Scientist: The site on this cyclic diguanosine monophosphate-binding protein puts aromatic and aliphatic side chains beside arginines and glutamates. How does a minibinder cover the greasy surface while accommodating the charges?

The target sequence is: MATESDKQERRRHTRVDFRADARLNTDGSQWPCELLNVSVKGALLTRPEGWPGNEGDRSLLSIALEGGAPVEMEVNVVRVEAEKVACDWDMFDVAGFVQLRRMLEQQLGDPELVARELTQLYSQD

The starting binder is: HLPPLTKEERKDLKKQLKEAREEMHKLDKQRLKFMAEFEANGGSPKDPYYPNTTEGYLLGIAYYFAQWLKIKSLLRRN

Co-folded model of the target and the binder:
């Protein structure tokens, strides 16, 4: 299932299979896609049809959640494949950190796991 | 170009980095303890006391995370 690039990313942080409708907001237009998985470092998406984005672009990712307002996160596009786009979360402020953590905790149902993953992130040099 | 850090500046920043990490870890432990005890005592997650408390801890953790990021950025100044 995982590509070689996904294997490298997985070796550093756990990827969580979390499927949701999403949109990339690129150049003022919204491009529908699907969230495939997430980690504390980033997200893997389906590639939107006709999407003009390129590696190195910044974009706003909007993730649809049941029963609430969508979660919006800024991302950097790190890899564009035929059917998939890999993104890293941008450098985020307090609000972005809180939203990512809420999302992961809600989807995993295991706040202790999320705390361990984030603790590992900030314990590295 | 920023000037290189002095030996004393680097030592102080490394101390601040450790302190920020320790505060984040402390708050995480307190938040997890609250969540476990609230559930064990039959608390309802719909009670506003629960999200108000867990969010308060989370905001404190995020504050120290932002400080940790800032300090890491300053330490790259060699």
């Amino acid at each position: 299932m995982a590509t070689e690039s996904d294997k490298q990313e997985r070796r550093r942080h756990t990827r969580v299979d979390f499927r949701a409708d999403a949109r990339l907001n690129t150049d003022g237009s919204q491009w529908p896609c699907e969230l495939l998985n997430v980690s504390v470092k980033g997200a893997l998406l389906t590639r939107p049809e006709g999407w003009p984005g390129n590696e190195g672009d910044r974009s706003l990712l909007s993730i649809a959640l049941e029963g609430g307002a969508p979660v919006e996160m800024e991302v950097n596009v790190v890899r564009v494949e035929a059917e998939k786009v890999a993104c890293d979360w941008d450098m985020f402020d307090v609000a972005g950190f809180v939203q990512l953590r809420r999302m992961l905790e809600q989807q995993l149902g295991d706040p202790e796991l999320v705390a361990r993953e984030l603790t590992q992130l900030y314990s590295q040099d | 170009h920023l000037p290189p850090l002095t030996k004393e500046e680097r030592k102080d920043l490394k101390k601040q980095l450790k302190e920020a990490r320790e505060e984040m870890h402390k708050l995480d432990k307190q938040r997890l303890k609250f969540m476990a005890e609230f559930e064990a005592n039959g608390g309802s997650p719909k009670d506003p006391y629960y999200p108000n408390t867990t969010e308060g801890y989370l905001l404190g953790i995020a504050y120290y995370f932002a400080q940790w990021l800032k300090i890491k950025s300053l330490l790259r100044r060699n």

Colleague: All the structures and binding effects here are predicted, and none is measured. The binder has 78 residues, so higher numbers always belong to the target. Its first helix lays Arg21 and Met24 against Tyr122, pairs Asp28 with Arg101, and covers Pro111 with Leu32 and Met35. Its second helix faces Phe92, Val94, Phe97 and Val98, and pairs Glu55 with Arg102. Each round is compared with the baseline, the best design so far.

Scientist: What does R21G/I61Q/F65W do?

Colleague: It is predicted to bind worse, so the baseline stays. Originally, Arg21 rests on Tyr122, Ile61 on Phe97, and Phe65 on Phe92 and Phe97. The variant cannot be placed reliably, leaving its contacts and each mutation's role unknown.

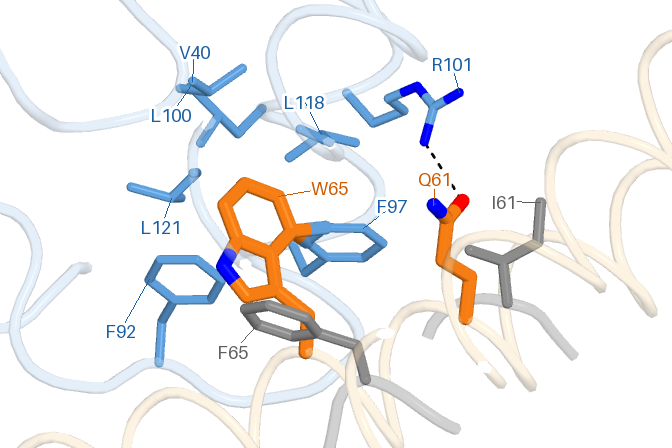
F65W/I61Q is shown near target Phe92 and Phe97, with old side chains gray, new ones orange and target residues blue. These views use one predicted model apiece and draw its polar contacts as dashes; the text follows the consensus of the predictions, so the two can differ.

Scientist: And A66V, in the second helix?

Colleague: The modelled interface improves greatly, and this becomes the baseline. Ala66 only grazes Val94, whereas Val66 packs against both Phe92 and Val94. Its extra methyl groups probably fill a hydrophobic gap. Elsewhere, Lys70 meets Met91, Phe65 reaches Leu121, and His25 gains a backbone hydrogen bond with Tyr122.

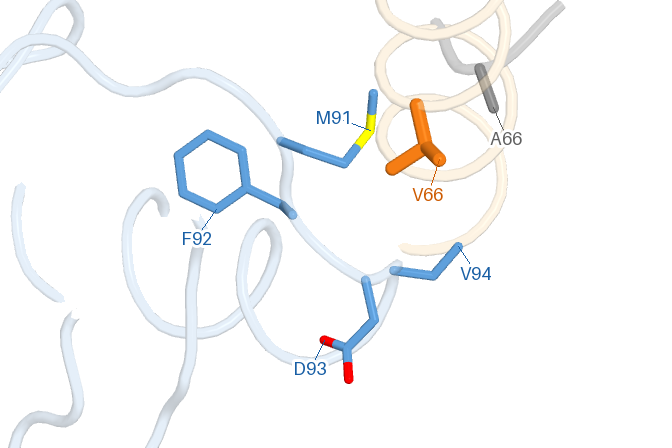
A66V is shown with target Met91, Phe92, Asp93 and Val94.

Scientist: How about Q16R/R31Y/L59Q?

Colleague: That is a better predicted binder, and all three mutations carry forward. In the first helix, Arg31 pairs with Glu105 but sits near the similarly charged Arg101. Tyr31 lies against both and hydrogen-bonds to Glu105, plausibly relieving repulsion while keeping a polar partner. Its contribution is not isolated, although position 16 still lacks stable contact and position 59 still just skims Val94 and Val98.

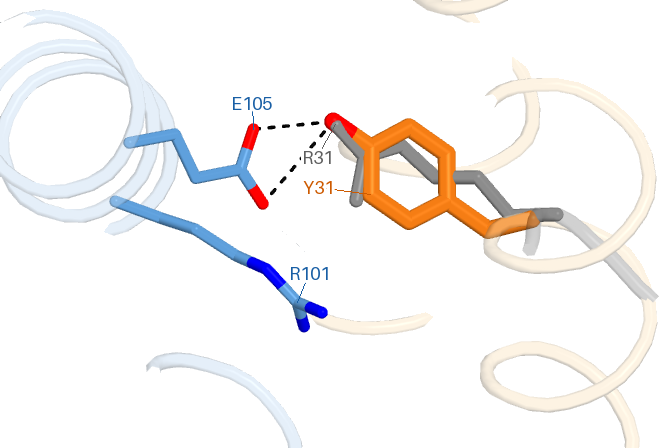
R31Y is shown beside target Arg101 and Glu105.

Scientist: What comes of D28T/D47H/V66R?

Colleague: The combination is predicted to be deleterious. Thr28 gives up the salt bridge to Arg101, and His47 loses a backbone hydrogen bond between the binder's loop and Gln106. Arg66 keeps Phe92 but loses Val94. Any of these losses could matter.

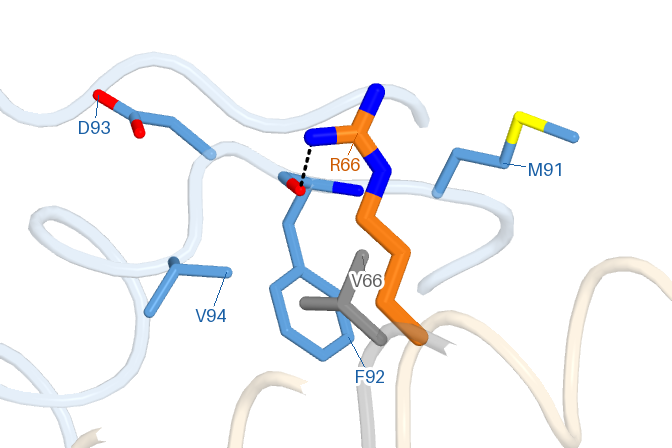
V66R is shown with target Phe92 and Val94.

Scientist: And K46H/Y50T/A62R?

Colleague: It is predicted to bind far worse. His46 trades contact with Gly109 for a hydrogen bond to the Gln106 backbone. Thr50 loses the tyrosine's packing on Arg102 and hydrogen bond to Glu105. Arg62 still touches Val94 and Phe97, but a bulky, charged group probably suits that greasy patch poorly.

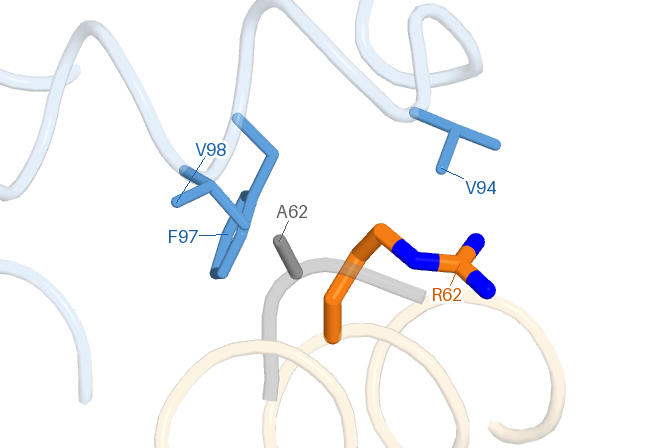
A62R is shown with target Val94, Phe97 and Val98.

Scientist: What about M35R alone?

Colleague: It is predicted to be neutral, so Met35 stays. The methionine only brushes Pro111 in this baseline, while arginine packs there and forms a salt bridge with Glu105. Binder loop contacts with Gly109 and Pro111 disappear, perhaps offsetting that gain.

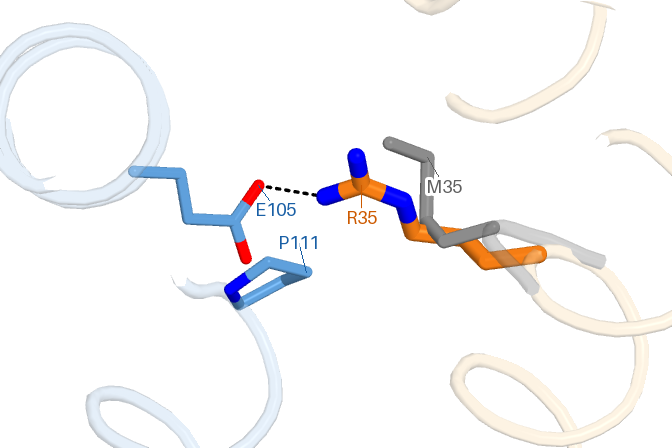
M35R is shown beside target Glu105 and Pro111.

Scientist: How does E39Y/K46E/E55K fare?

Colleague: The modelled interface deteriorates sharply. Tyr39 gains packing on Pro111, but Glu46 loses the loop's contact with Gly109. Lys55 removes the salt bridge to Arg102 and puts a positive charge near it, a likely contributor.

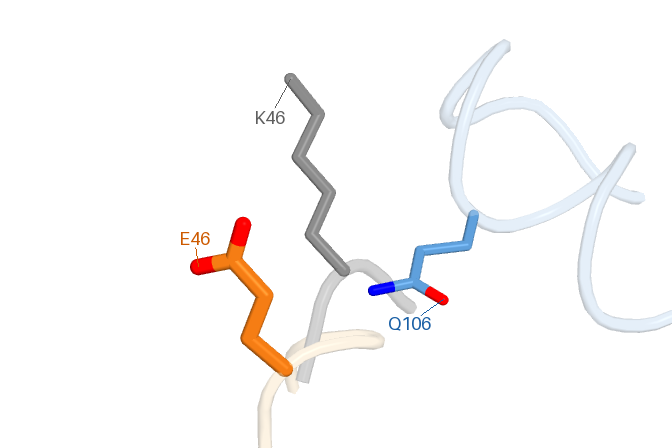
K46E is shown near target Gln106, with the old binder overlaid on the new pose.

Scientist: And the round with L32S/E55D/K72F?

Colleague: It gives a much poorer predicted binder. Leu32 covers Pro111, Glu112 and Ala115, while the small, polar serine scarcely reaches Ala115. Asp55 retains the Arg102 salt bridge, and Phe72 loses only a faint contact with Gln124. That makes the missing leucine the main suspect, without isolating it.

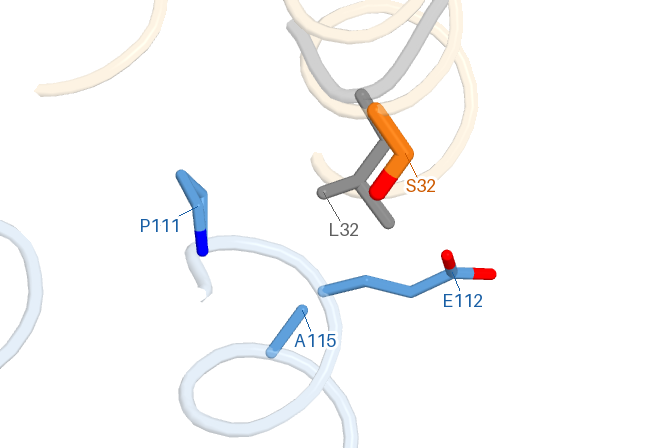
L32S is shown with target Pro111, Glu112 and Ala115.

Scientist: What happens with P51Q/Q59M/F65Y?

Colleague: It is predicted to bind better and becomes the baseline. Met59 settles against Val94 and Val98, which glutamine only skims, and a flexible nonpolar chain plausibly suits those valines. Gln51 lightly touches Arg102, while Tyr65 keeps the phenylalanine's contacts with Phe92, Phe97 and Tyr122. The credit belongs to these second-helix mutations as a set.

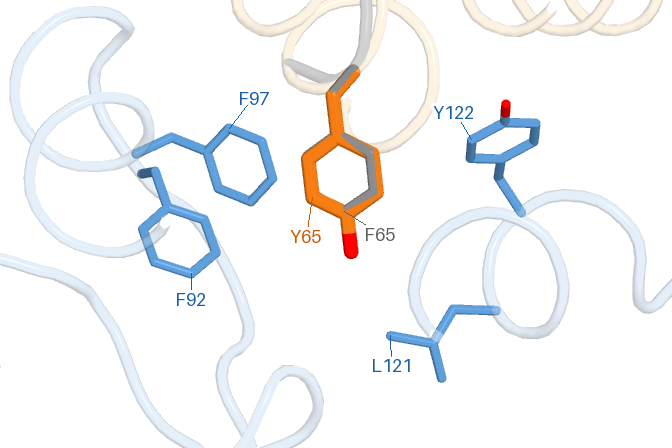
F65Y is shown among target Phe92, Phe97, Leu121 and Tyr122.

Scientist: And Y31R/Q51P/M59Q?

Colleague: Restoring those earlier residues is predicted to be deleterious. Arg31 now pairs with Glu112, giving up the tyrosine's contacts with Arg101 and Glu105. Pro51 has no stable contact, and Gln59 leaves the valines. The salt bridge from Asp28 to Arg101 also goes, suggesting that the binder shifts.

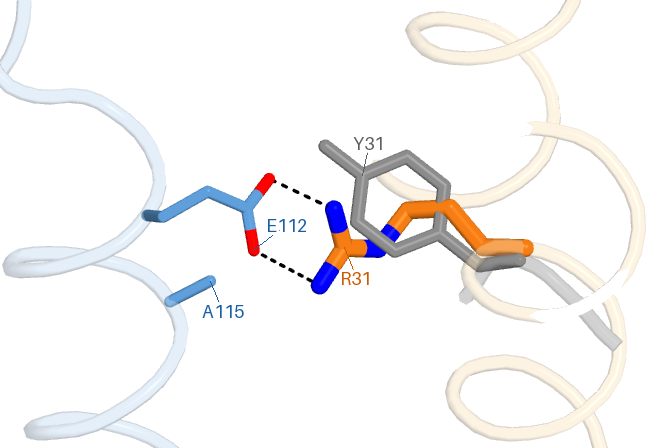
Y31R is shown near target Glu112 and Ala115, with the old binder overlaid on the new pose.

Scientist: What does A62M do by itself?

Colleague: It is predicted to bind far worse. Ala62 sits against Val94 and Phe97, whereas methionine meets Phe97 and Val98. Tyr65 loses Phe92 and Tyr122, and Tyr31 loses Arg101. Although other contacts form, the longer side chain seems to disturb a close fit.

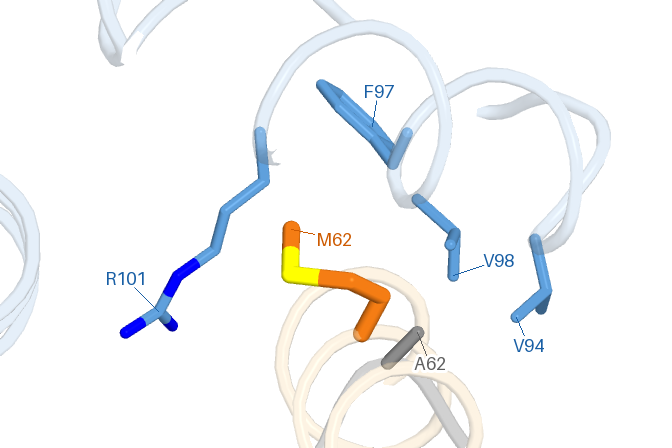
A62M is shown with target Val94, Phe97, Val98 and Arg101.

Scientist: How about L17N/A62F/L69Y?

Colleague: The modelled interface deteriorates. Position 17 remains without stable contact. Phe62 adds Phe92 and Asp93 to its neighbours, and Tyr69 hydrogen-bonds to Asp90. However, Glu55 and Leu58 lose Arg102, and Met59 loses Val98. Added bulk may buy local contacts at the expense of others along the helix.

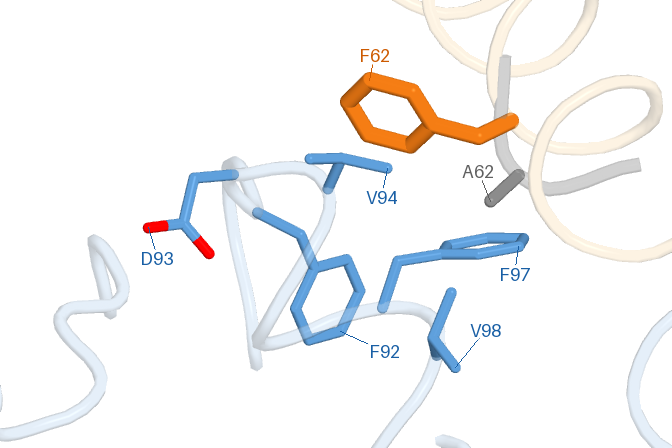
A62F is shown with target Phe92, Asp93, Val94 and Phe97.

Scientist: And R21Y/Y31V/L32D, in the first helix?

Colleague: That is a far poorer predicted binder, with no dependable bound arrangement. In the baseline, Arg21 rests on Tyr122 and pairs with Asp125, Tyr31 engages Arg101 and Glu105, and Leu32 covers the Pro111 patch. Aspartate might repel Glu112 there, but the new contacts are unknown.

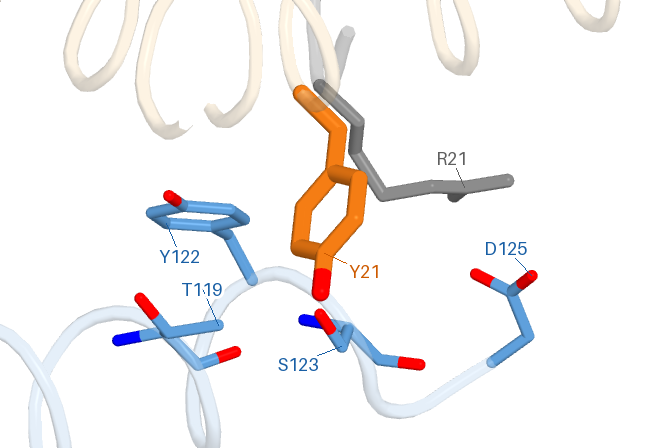
R21Y is shown near target Tyr122 and Asp125, with the variant overlaid on the earlier design's pose.

Scientist: What about M35L?

Colleague: The modelled interface is about as good as before, and the baseline keeps methionine. Both side chains lie against Pro111, so either nonpolar residue seems adequate.

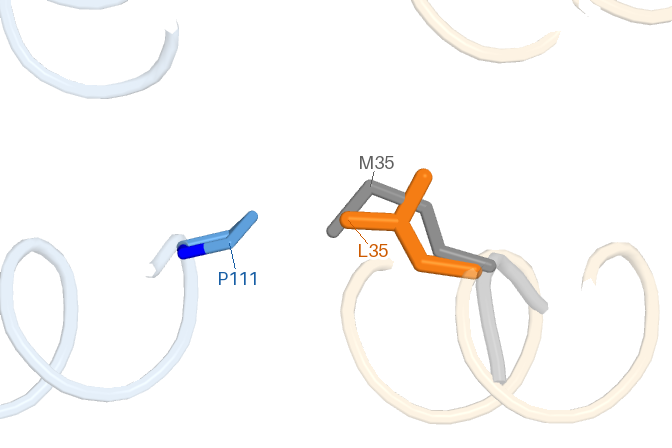
M35L is shown beside target Pro111.

Scientist: And L69H?

Colleague: It is predicted to bind worse. Histidine keeps the leucine's contact with Met91 and adds a hydrogen bond to the Asp90 backbone, but neighbouring Lys70 loses Met91. The new bond may not repay that loss and the cost of partly burying a polar ring.

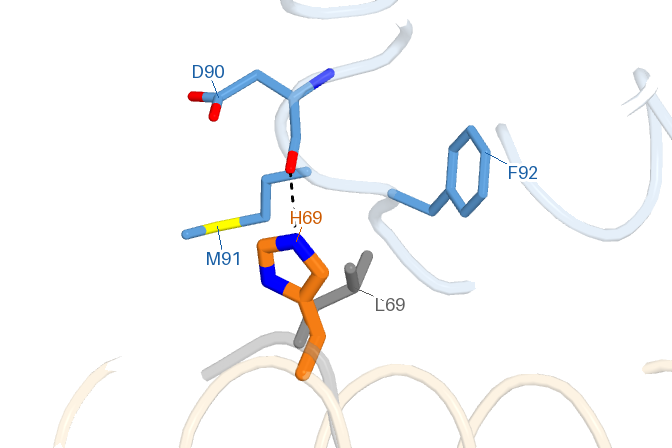
L69H is shown with target Asp90, Met91 and Phe92.

Scientist: How does L58M/A62V/L69D turn out?

Colleague: It is predicted to be strongly deleterious. Met58 retains Val98, Arg101 and Arg102, and Val62 retains Val94 and Phe97, but Asp69 lets go of Met91. The Glu55 salt bridge also disappears. Crowding at position 62 and a negative charge near Asp90 are both possible causes.

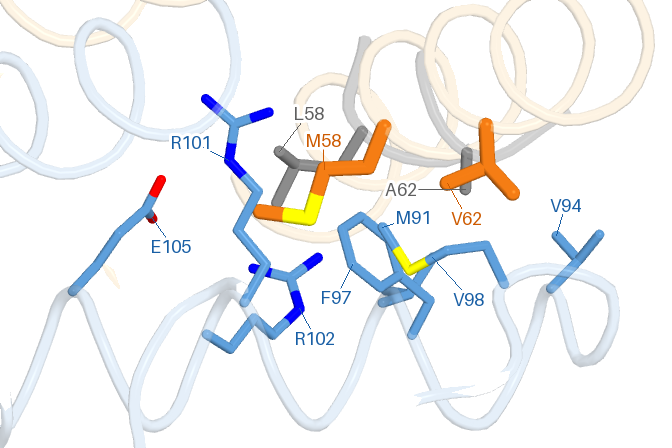
L58M/A62V is shown with target Val94, Phe97, Val98, Arg101 and Arg102.

Scientist: What follows from T54Q/K70Y/K72S?

Colleague: The modelled interface deteriorates greatly. Gln54 loses the threonine's hydrogen bond to Arg102, Tyr70 exchanges packing on Met91 for a glancing contact with Phe92, and Ser72 no longer brushes Gln124. The second helix may be loosened toward both ends.

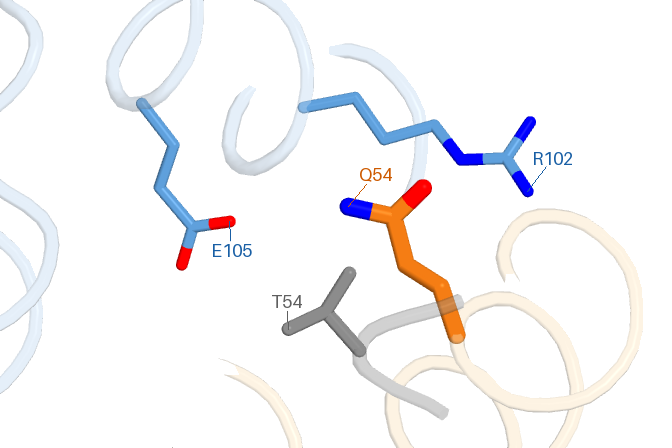
T54Q is shown near target Arg102 and Glu105.

Scientist: And L17S/Y63I/L69F?

Colleague: It is predicted to bind much worse. Ile63 packs more closely on Val94, Phe69 touches Asp90 as well as Met91, and position 17 still has no stable target partner. These contacts do not explain the result.

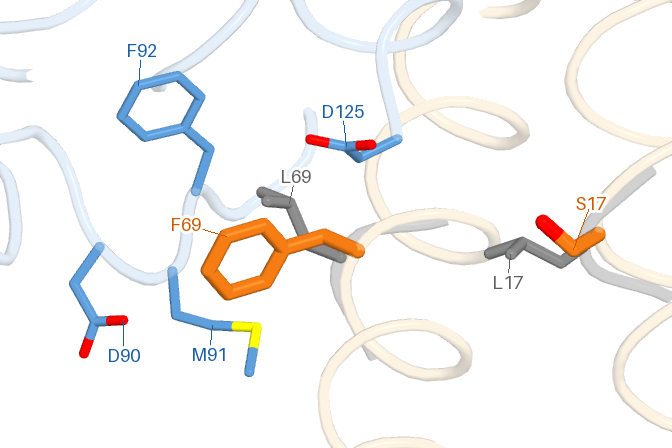
L69F/L17S is shown with target Asp90, Met91, Phe92 and Asp125.

Scientist: What does A62S do?

Colleague: It is predicted to be neutral, and alanine stays. Serine keeps Phe97 but loses Val94, while Tyr65 loses Phe92. Its small size probably makes it tolerable.

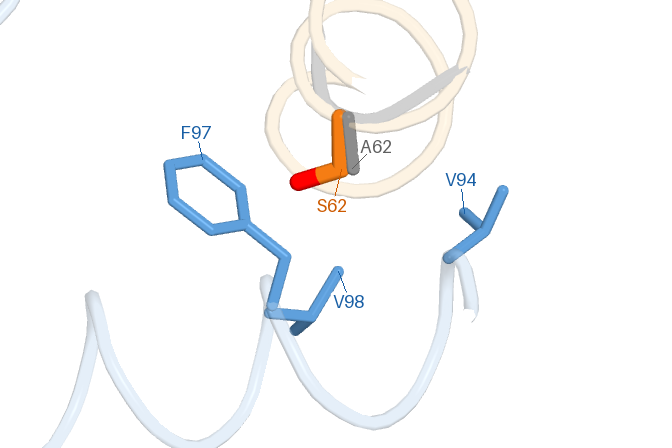
A62S is shown with target Val94, Phe97 and Val98.

Scientist: Which design is best overall?

Colleague: The one carrying Q16R/R31Y/P51Q/L59M/F65Y/A66V relative to the start. It is predicted to bind far better than the starting design, and its interface is modelled with confidence.

Its sequence is: HLPPLTKEERKDLKKRLKEAREEMHKLDKQYLKFMAEFEANGGSPKDPYYQNTTEGYLMGIAYYYVQWLKIKSLLRRN

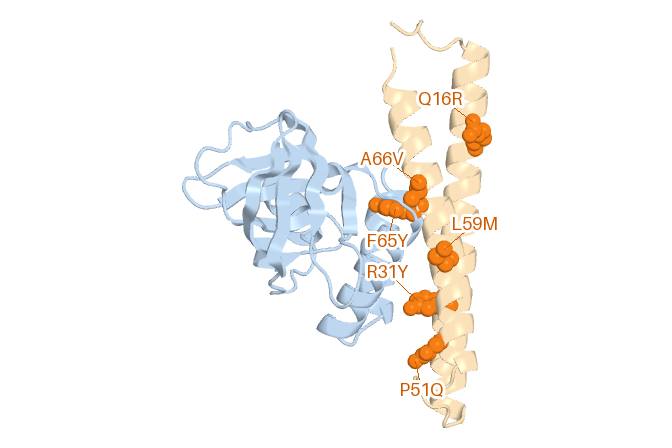
The final complex is shown with the target pale blue, the binder pale orange and side chains that differ from the start as orange spheres.

Scientist: So what does this target want from a binder?

Colleague: The predictions favor closely fitted nonpolar side chains along the second helix: valine at 66 against Phe92 and Val94, the clearest single gain, with Leu58 and Met59 over Val98 and Leu69 on Met91. An aromatic ring at 65 spans Phe92, Phe97 and Tyr122, and Met24 and Trp68 also meet Tyr122. Leu32 covers the Pro111 patch, while position 35 accepts methionine, leucine or arginine.

Around that core, the favored design has Tyr31 against Arg101 and Glu105, Asp28 and Glu55 opposite the target's arginines, Thr54 hydrogen-bonded to Arg102, Arg21 paired with Asp125, and Lys70 on Met91. Support for these comes from combined mutations, so it is less certain. The predictions argue for keeping position 62 as small as alanine or serine, and against putting polar residues in place of Leu32 or Leu69 or positive charges beside Arg101 and Arg102.